Mutating an antibody against a Streptomycetaceae excisionase

The target is an excisionase from Streptomycetaceae: MPKKPTQHEYLTLNEVLAETRISRSAFYRMRAKGLAPELVPLPSGHLRCTRAALDAWWAARGTTAA

The starting antibody Fv, numbered sequentially along each chain: VH: QVQLVQSGAEVRKPGASVKVSCKASGDSFKDHYYSWVRQAPGQGLEWMGGIVALFSEANYAQAFQGRVTITANESTSTAYMELSSLRSEDTAIYYCAREGEYSTYFAYWGAGTLVTVSS VL: DIQMTQSPSTLSASIGDRVTITCRASEGIKSFLAWYQQKPGKAPKLLIYKVSTLQSGAPSRFSGSGSGTDFTLTISSLQPDDFATYYCQQTYDTPYTFGGGTKLEIK

Backbone model:
Amino acid sequence: MPKKPTQHEYLTLNEVLAETRISRSAFYRMRAKGLAPELVPLPSGHLRCTRAALDAWWAARGTTAA
Amino acid sequence: QVQLVQSGAEVRKPGASVKVSCKASGDSFKDHYYSWVRQAPGQGLEWMGGIVALFSEANYAQAFQGRVTITANESTSTAYMELSSLRSEDTAIYYCAREGEYSTYFAYWGAGTLVTVSS
Amino acid sequence: DIQMTQSPSTLSASIGDRVTITCRASEGIKSFLAWYQQKPGKAPKLLIYKVSTLQSGAPSRFSGSGSGTDFTLTISSLQPDDFATYYCQQTYDTPYTFGGGTKLEIK
């Protein structure tokens, strides 16, 4: 049987801001430059960040000089 | 010293529309989220929607979907809320509010705009 | 939408009393919960954010606690300035809904 997605598979924008400690204004400026974690729309129109996208974004930060 | 200055009180008849403004100063405008919250006489607070101007991304509470339009003008640092098909139940004080820089909670509020809908 | 249920709707108390106001979310909101104080004719004022963090300038007699779906605001010793209406709000997700409010009146 398919498992019901948990809330940990998607993060709200406010969850992303809390975890990254990026200010809201800085996040919007980074997003405008394509430098923020990817946001995807749900059917409701709400924007979300997958855990995978946030993890990939963090991984890219860990390789900063590369 | 973020300040949110709202337009003056409005009187309208049922079926009309009203547009309330909120001019922000003291910080950058286009990269912050501005919300509209209303309060009918003797009643609680009701979030209506909000916008971030940089992406023209507006969100609306379900109860107002189809009747409210929230917009922003970057050149004047002003957010707008327009409510159409007014009813007497829409008589309320309409507040604009902005989140704090590192908090997701409404740290800055305008003084409110009274909109009265009467025949 | 996440519904916020606040209780009691009205609370009568005396200066010096300890009071507790509760707020319940219809689904988990983690720590995305704020409390506002509002006096007649004035805009709401942020009092507590992130469940328990006191906003600058707010008196230390105010405290907040809770997590997930159940949250409380406590005033340890009521002062005359504390008679007001208090609202909780979730900012976990839009719409950023408020509780119905608690009017704190002098007994």

All structures and binding outcomes here come from computed predictions, not measurements.

Problem: VL Tyr96 hydrogen-bonds to target Asn14. Aspartate in its place would impair predicted recognition. True?

Solution: True, and severely, so the starting design remains the reference. The mutant has no reliable modelled pose. Aspartate is probably too short to reach Asn14, and it puts a charge where a ring was.

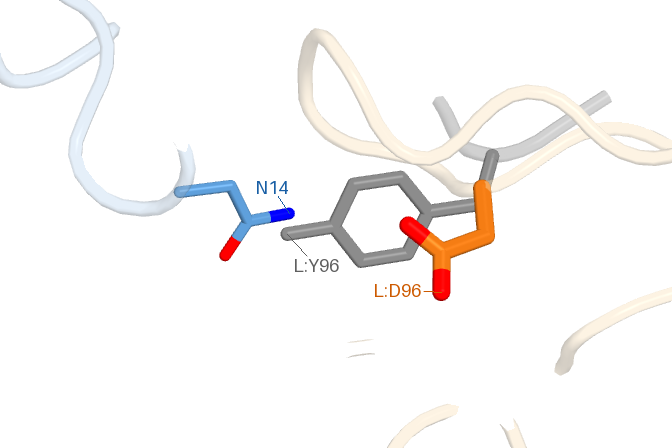
Aspartate in place of VL Tyr96 near Asn14, with the old side chain gray, the new one orange and target residues blue. Dashes in these pictures mark polar contacts in a single prediction; the discussion ignores those that don't recur across predictions.

Problem: VL Tyr92 packs against target Thr12 and Glu15, and its backbone hydrogen-bonds to Thr12. Tell me if isoleucine in its place compromises predicted binding.

Solution: It doesn't; it strengthens it, and this mutant becomes the reference. Ile92 keeps the backbone bond and the Glu15 packing but no longer packs on Thr12. A compact side chain seems sufficient, though the contacts don't explain the gain.

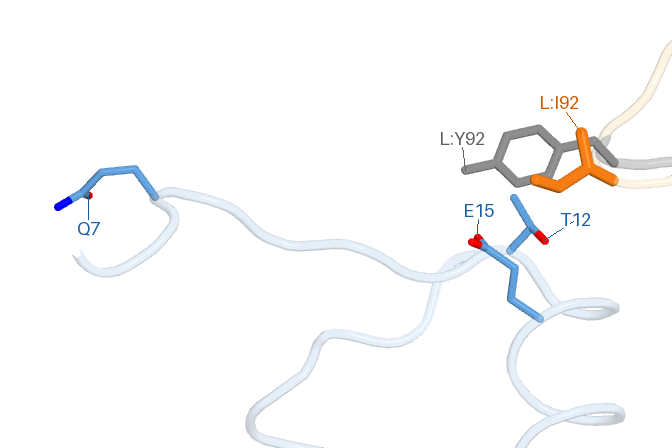
Isoleucine in place of VL Tyr92, with target Gln7, Thr12 and Glu15.

Problem: VH Phe55 rests on target Tyr28, Arg31 and Ala32. With tyrosine in its place, how does predicted affinity compare with the reference?

Solution: It falls short. Tyr55 keeps all three contacts and adds a hydrogen bond to the Ala32 backbone. The loss has no evident cause, but an extra hydrogen bond is clearly no guarantee.

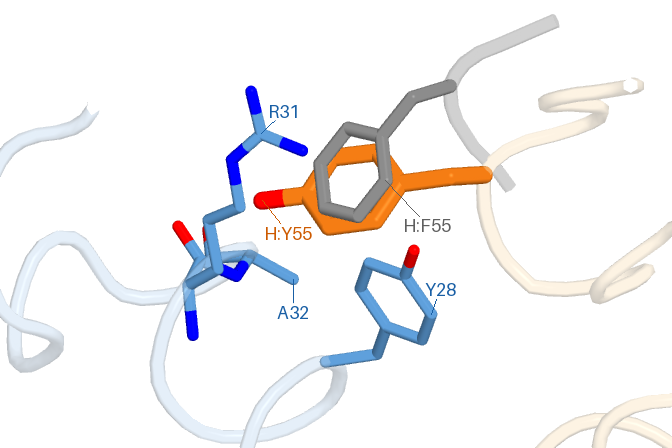
Tyrosine in place of VH Phe55, with target Tyr28, Arg31 and Ala32.

Problem: Take tyrosine in place of VH Phe55 again, plus tyrosine in place of VL Thr94, which hydrogen-bonds to target His46 through both backbone and side chain. Is predicted binding up, down or flat?

Solution: Down. Tyr55 bonds to the target backbone at Tyr28 and Ala32, while Tyr94 keeps its backbone bond and packs on His46. VH Asp31 stops packing on target Arg29. Since Tyr55 hurts alone, it may account for the drop.

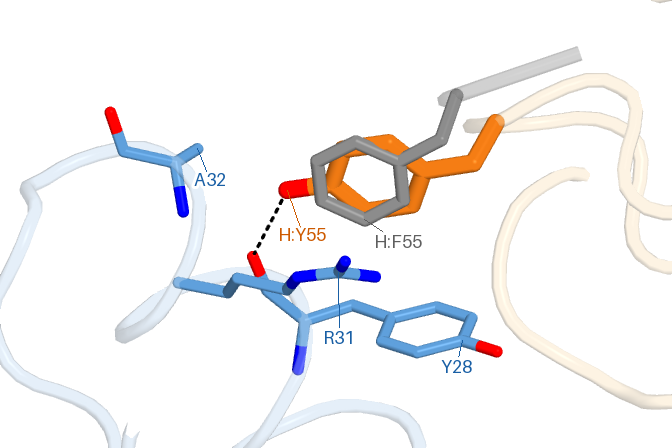
Tyrosine in place of VH Phe55 in the double mutant, with target Tyr28, Arg31 and Ala32.

Problem: VH Asp31 packs on target Ser25 and Arg29 and forms a salt bridge with the latter. VL Asp93 touches target Thr12 and pairs with Arg48. Leucine in place of Asp31 and tyrosine in place of Asp93 would impair predicted recognition. True?

Solution: True, badly. Leu31 adds packing on target Tyr28 and Tyr93 still touches Thr12, but both salt bridges vanish, as do VH His32's contact with Ser25 and VL Thr94's backbone bond to His46. Packing seems a poor substitute for pairing with these arginines, though neither mutation is tested alone.

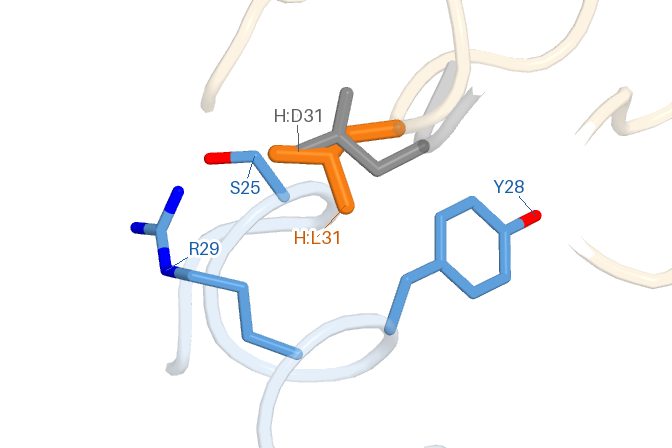
Leucine in place of VH Asp31, with target Ser25, Tyr28 and Arg29.

Problem: VH Glu57 forms a salt bridge with target Arg31, and VH Ser103 grazes target Arg24. Tell me if glutamine in place of Glu57 with arginine in place of Ser103 compromises predicted binding.

Solution: Yes, heavily, and the complex cannot be modelled with confidence. Removing an acid and adding a bulky positive group may suit this arginine-rich surface poorly.

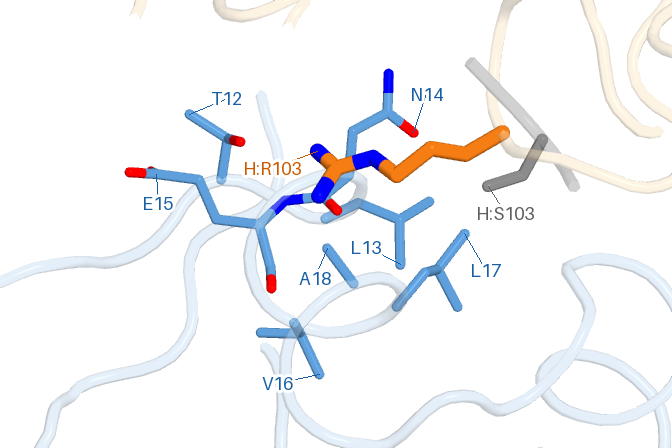
Arginine in place of VH Ser103, laid onto the earlier pose, with target residues Thr12 through Ala18.

Problem: VL Lys30 forms a salt bridge with target Glu15, and VL Thr94 bonds to target His46. How does a mutant with proline in place of Lys30 and lysine in place of Thr94 compare in predicted affinity?

Solution: It falls short of the reference. Pro30 makes no lasting contact, and Lys94 only brushes His46. Losing the salt bridge or the hydrogen bonds could be responsible, as could proline's constraint on the loop.

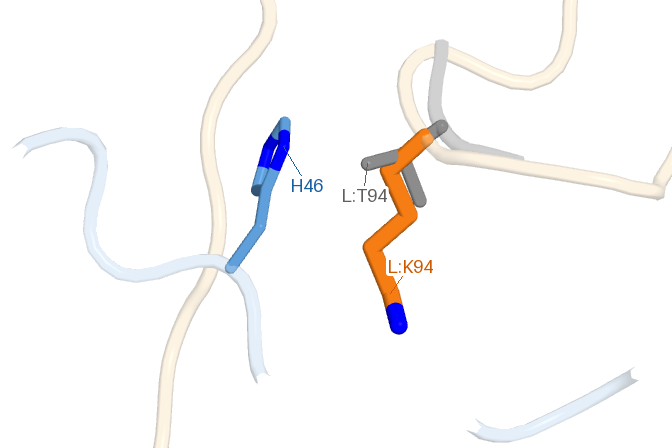
Lysine in place of VL Thr94, with target His46.

Problem: VH Glu101 packs on and hydrogen-bonds to target Ser23, while VL Asp93 meets target Thr12 and Arg48. With serine in place of Glu101 and glutamate in place of Asp93, is predicted binding up, down or flat?

Solution: Far down. Ser101 hardly reaches Ser23. Glu93 keeps the Arg48 salt bridge but shifts its packing from Thr12 to His46. VH Asp31, His32 and Val52 lose packing along the target helix from Ser25 to Arg29, which suggests a loosened VH grip, though either mutation could cause it.

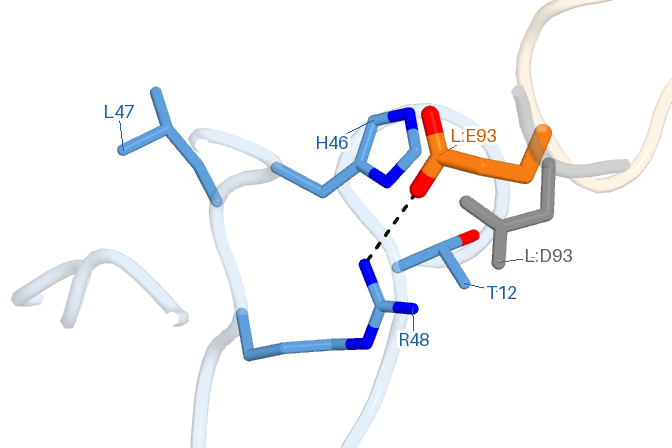
Glutamate in place of VL Asp93, with target Thr12, His46, Leu47 and Arg48.

Problem: VH Val52 packs on target Tyr28, and VH Glu101 bonds to target Ser23. Methionine in place of Val52 and threonine in place of Glu101 would impair predicted recognition. True?

Solution: Not true; predicted recognition improves, and both mutations enter the reference. Met52 spreads across target Arg24, Ser25 and Tyr28, while Thr101 only skims Ser23 and Arg24. VH Leu54 moves from Tyr28 to Ser25 and Arg29, and VH Asp31 and His32 give up some packing. Methionine's long, flexible chain plausibly fits the helix better, but the pair shares the credit.

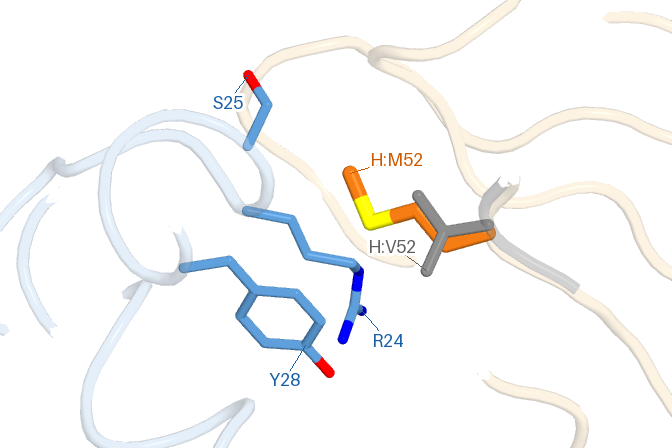
Methionine in place of VH Val52, the old binder laid onto the new pose, with target Arg24, Ser25 and Tyr28.

Problem: VH Thr104 packs against target Asn14. Tell me if methionine in its place compromises predicted binding.

Solution: Yes, drastically, leaving no trustworthy pose. Asn14 is also held by VL Phe32, Thr91 and Tyr96, so there is probably no room for a longer side chain.

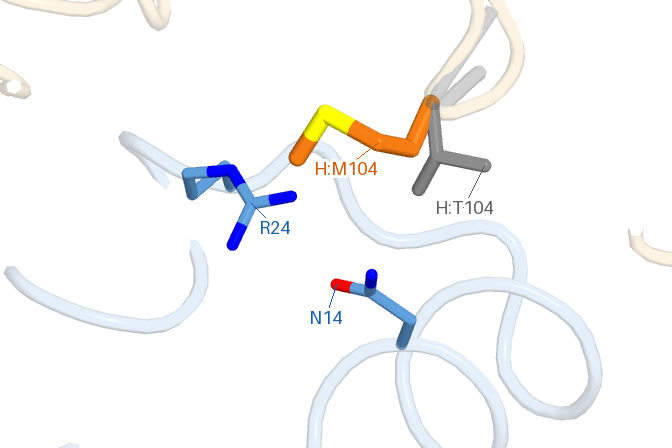
Methionine in place of VH Thr104, laid onto the earlier pose, with target Asn14 and Arg24.

Problem: VH Phe55 now packs only on target Tyr28. How does aspartate in its place compare with the reference in predicted affinity?

Solution: It matches closely, and the reference keeps Phe55. Asp55 still touches Tyr28 and forms a salt bridge with target Arg31, as does VH Glu57. Charge pairing may make up for the missing ring.

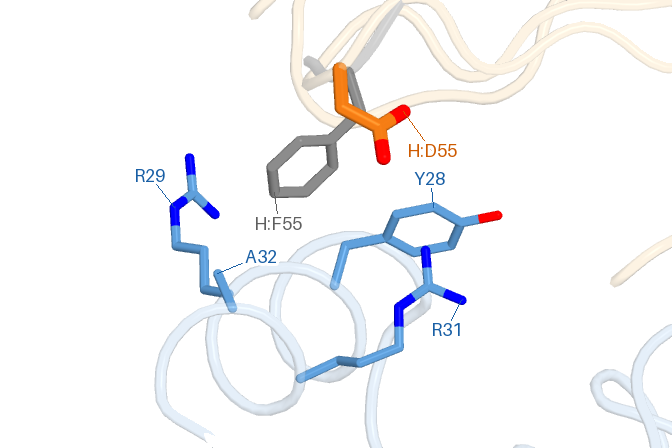
Aspartate in place of VH Phe55, with target Tyr28, Arg29, Arg31 and Ala32.

Problem: VH Thr101 skims target Ser23 and Arg24, and VL Phe32 covers target Asn14, Glu15 and Ala18. With alanine in place of Thr101 and histidine in place of Phe32, is predicted binding up, down or flat?

Solution: Sharply down, with no dependable pose. A smaller, more polar ring may cover that helix poorly, although Ala101 could also contribute.

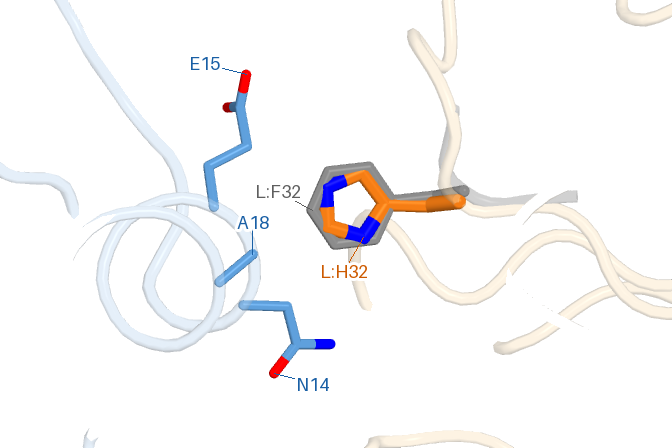
Histidine in place of VL Phe32, with target Asn14, Glu15 and Ala18.

Problem: VH Tyr102 packs on target Ile22 and Ser23, and VL Tyr96 bonds to target Asn14. Tryptophan in place of Tyr102 and serine in place of Tyr96 would impair predicted recognition. True?

Solution: True, greatly, and the placement becomes uncertain. Serine, like aspartate earlier, is probably too short to reach Asn14. That leaves the effect of Trp102 unknown.

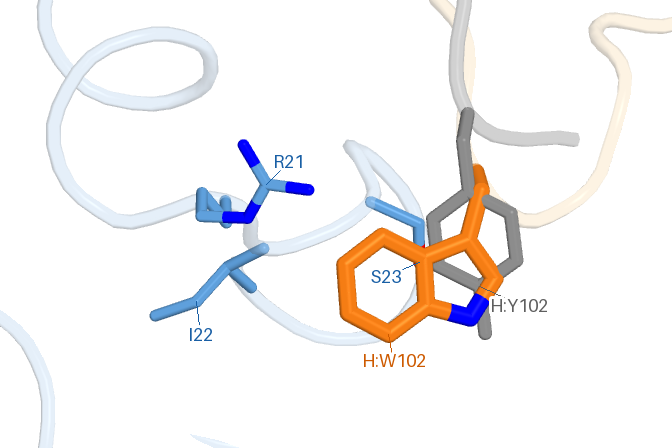
Tryptophan in place of VH Tyr102, with target Arg21, Ile22 and Ser23.

Problem: VH Asp31 touches target Ser25 and pairs with Arg29, while VH Thr101 lies by target Ser23 and Arg24. Tell me if glutamate in place of Asp31 with arginine in place of Thr101 compromises predicted binding.

Solution: Yes, by a wide margin. Glu31 keeps its contacts and adds a hydrogen bond to Ser25, while Arg101 just grazes Ser23. The contacts don't explain so large a loss, though a positive charge near Arg24 is a reasonable suspect.

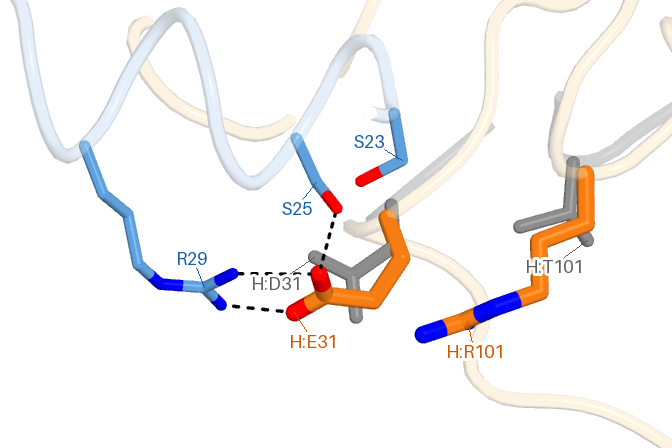
Glutamate in place of VH Asp31 and arginine in place of VH Thr101, with target Ser23, Ser25 and Arg29.

Problem: VH Asp31 pairs with target Arg29, and VH Thr104 sits against target Asn14. How does tryptophan in place of Asp31 with lysine in place of Thr104 compare in predicted affinity?

Solution: It falls far below the reference and yields no convincing pose. Lysine may crowd Asn14, as methionine seemed to, and tryptophan cannot form the Arg29 salt bridge.

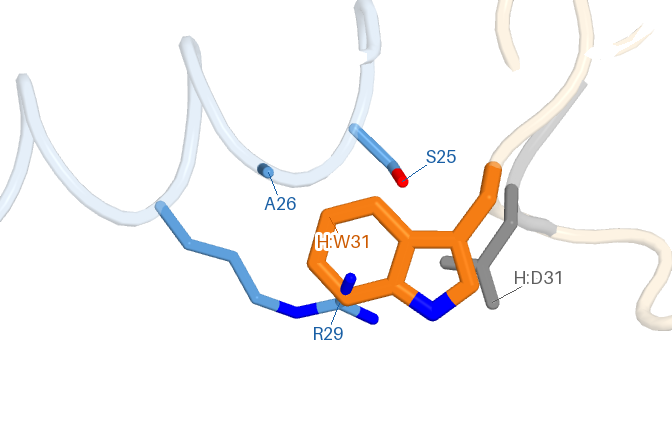
Tryptophan in place of VH Asp31, laid onto the earlier pose, with target Ser25, Ala26 and Arg29.

Problem: VL Lys30 packs on and pairs with target Glu15, close to the like-charged Arg51. VL Phe32 covers target Asn14, Glu15 and Ala18. With asparagine in place of both, is predicted binding up, down or flat?

Solution: Steeply down, and the pose is unreliable. Both mutants lacking Phe32 fare badly, hinting that its nonpolar ring matters, though neither isolates it.

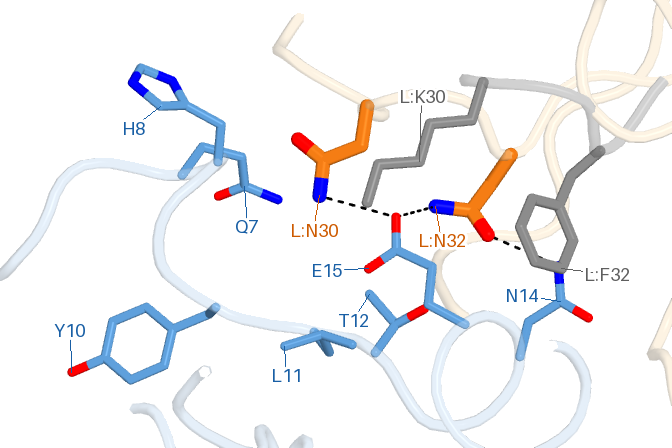
Asparagine in place of VL Lys30 and VL Phe32, with target residues including Thr12, Asn14 and Glu15.

Problem: VH Glu57 now only brushes target Tyr28, and VL Thr94 bonds to target His46. Isoleucine in place of Glu57 and tyrosine in place of Thr94 would impair predicted recognition. True?

Solution: Not true; predicted recognition improves, and both join the reference. Ile57 packs on Tyr28, and VH Phe55 gains contact with target Arg29 and Ala32. Tyr94 keeps the backbone bond and trades the side-chain bond for packing on His46. Better coverage of these two target rings is a plausible reason. Tyr94 also appeared in a weaker mutant, so it cannot be credited alone.

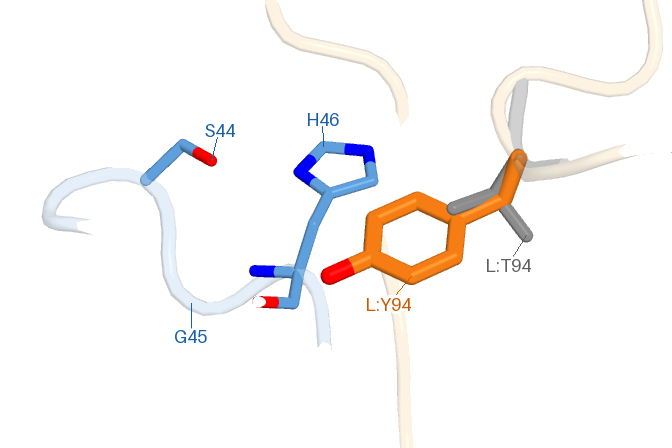
Tyrosine in place of VL Thr94, with target Ser44, Gly45 and His46.

Problem: VL Lys30 now forms salt bridges with target Glu9 and Glu15, still near Arg51. Tell me if threonine in its place compromises predicted binding.

Solution: No, predicted binding is about the same, and the reference keeps Lys30. Thr30 scarcely meets Glu15. The salt bridges may be worth little, or relief from Arg51's repulsion may offset their loss.

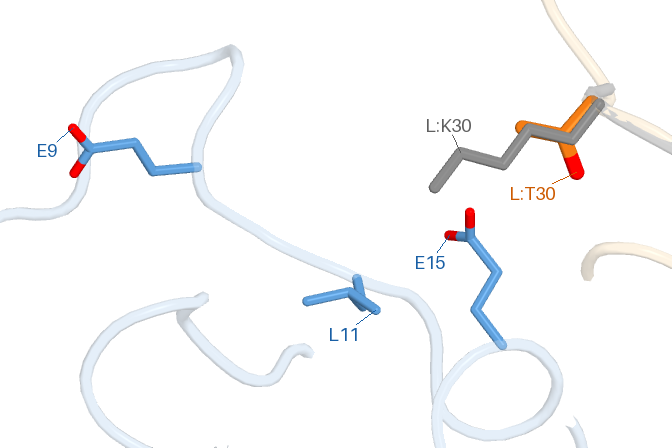
Threonine in place of VL Lys30, with target Glu9, Leu11 and Glu15.

The best design carries VH Met52, Ile57 and Thr101 with VL Ile92 and Tyr94. It has a confidently modelled interface and is predicted to bind far better than the start: VH: QVQLVQSGAEVRKPGASVKVSCKASGDSFKDHYYSWVRQAPGQGLEWMGGIMALFSIANYAQAFQGRVTITANESTSTAYMELSSLRSEDTAIYYCAREGTYSTYFAYWGAGTLVTVSS VL: DIQMTQSPSTLSASIGDRVTITCRASEGIKSFLAWYQQKPGKAPKLLIYKVSTLQSGAPSRFSGSGSGTDFTLTISSLQPDDFATYYCQQTIDYPYTFGGGTKLEIK

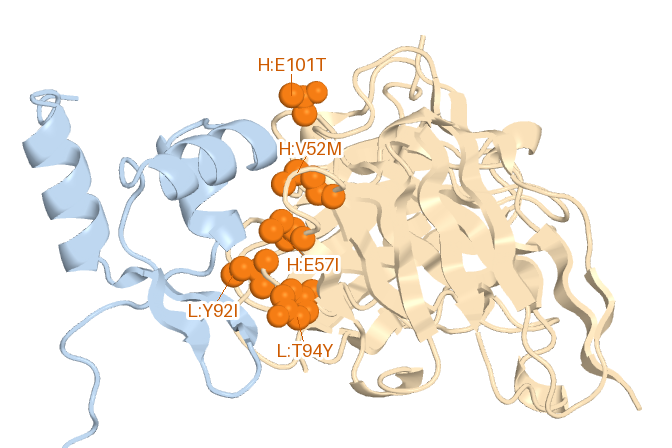
The final complex, with the target pale blue, the binder pale orange and side chains that differ from the start as orange spheres.

The predictions favor a close fit around target Asn14: a small side chain at VH Thr104, a hydrogen bond from VL Tyr96 and, less certainly, the nonpolar ring of VL Phe32. Nearby, VL residues 91, 92 and 94 make backbone bonds to target Asn14, Thr12 and His46. Isoleucine suits VL 92, and tyrosine fits at VL 94.

Along the target helix from Arg24 to Ala32, they favor nonpolar packing from VH Met52, Leu54, Phe55 and Ile57, with VH Tyr102 on the adjoining loop. Acids at VH Asp31, VH Glu99 and VL Asp93 pair with target Arg29, Arg24 and Arg48 and seem worth keeping, though none is changed alone. VL Lys30 can give way to threonine, and VH Phe55 to aspartate, at little predicted cost.

They disfavor long side chains at VH 104, short ones at VL 96 and tyrosine at VH 55. Every mutant adding a positive charge at VH 101, 103 or 104 also fares badly, although each carries a second mutation.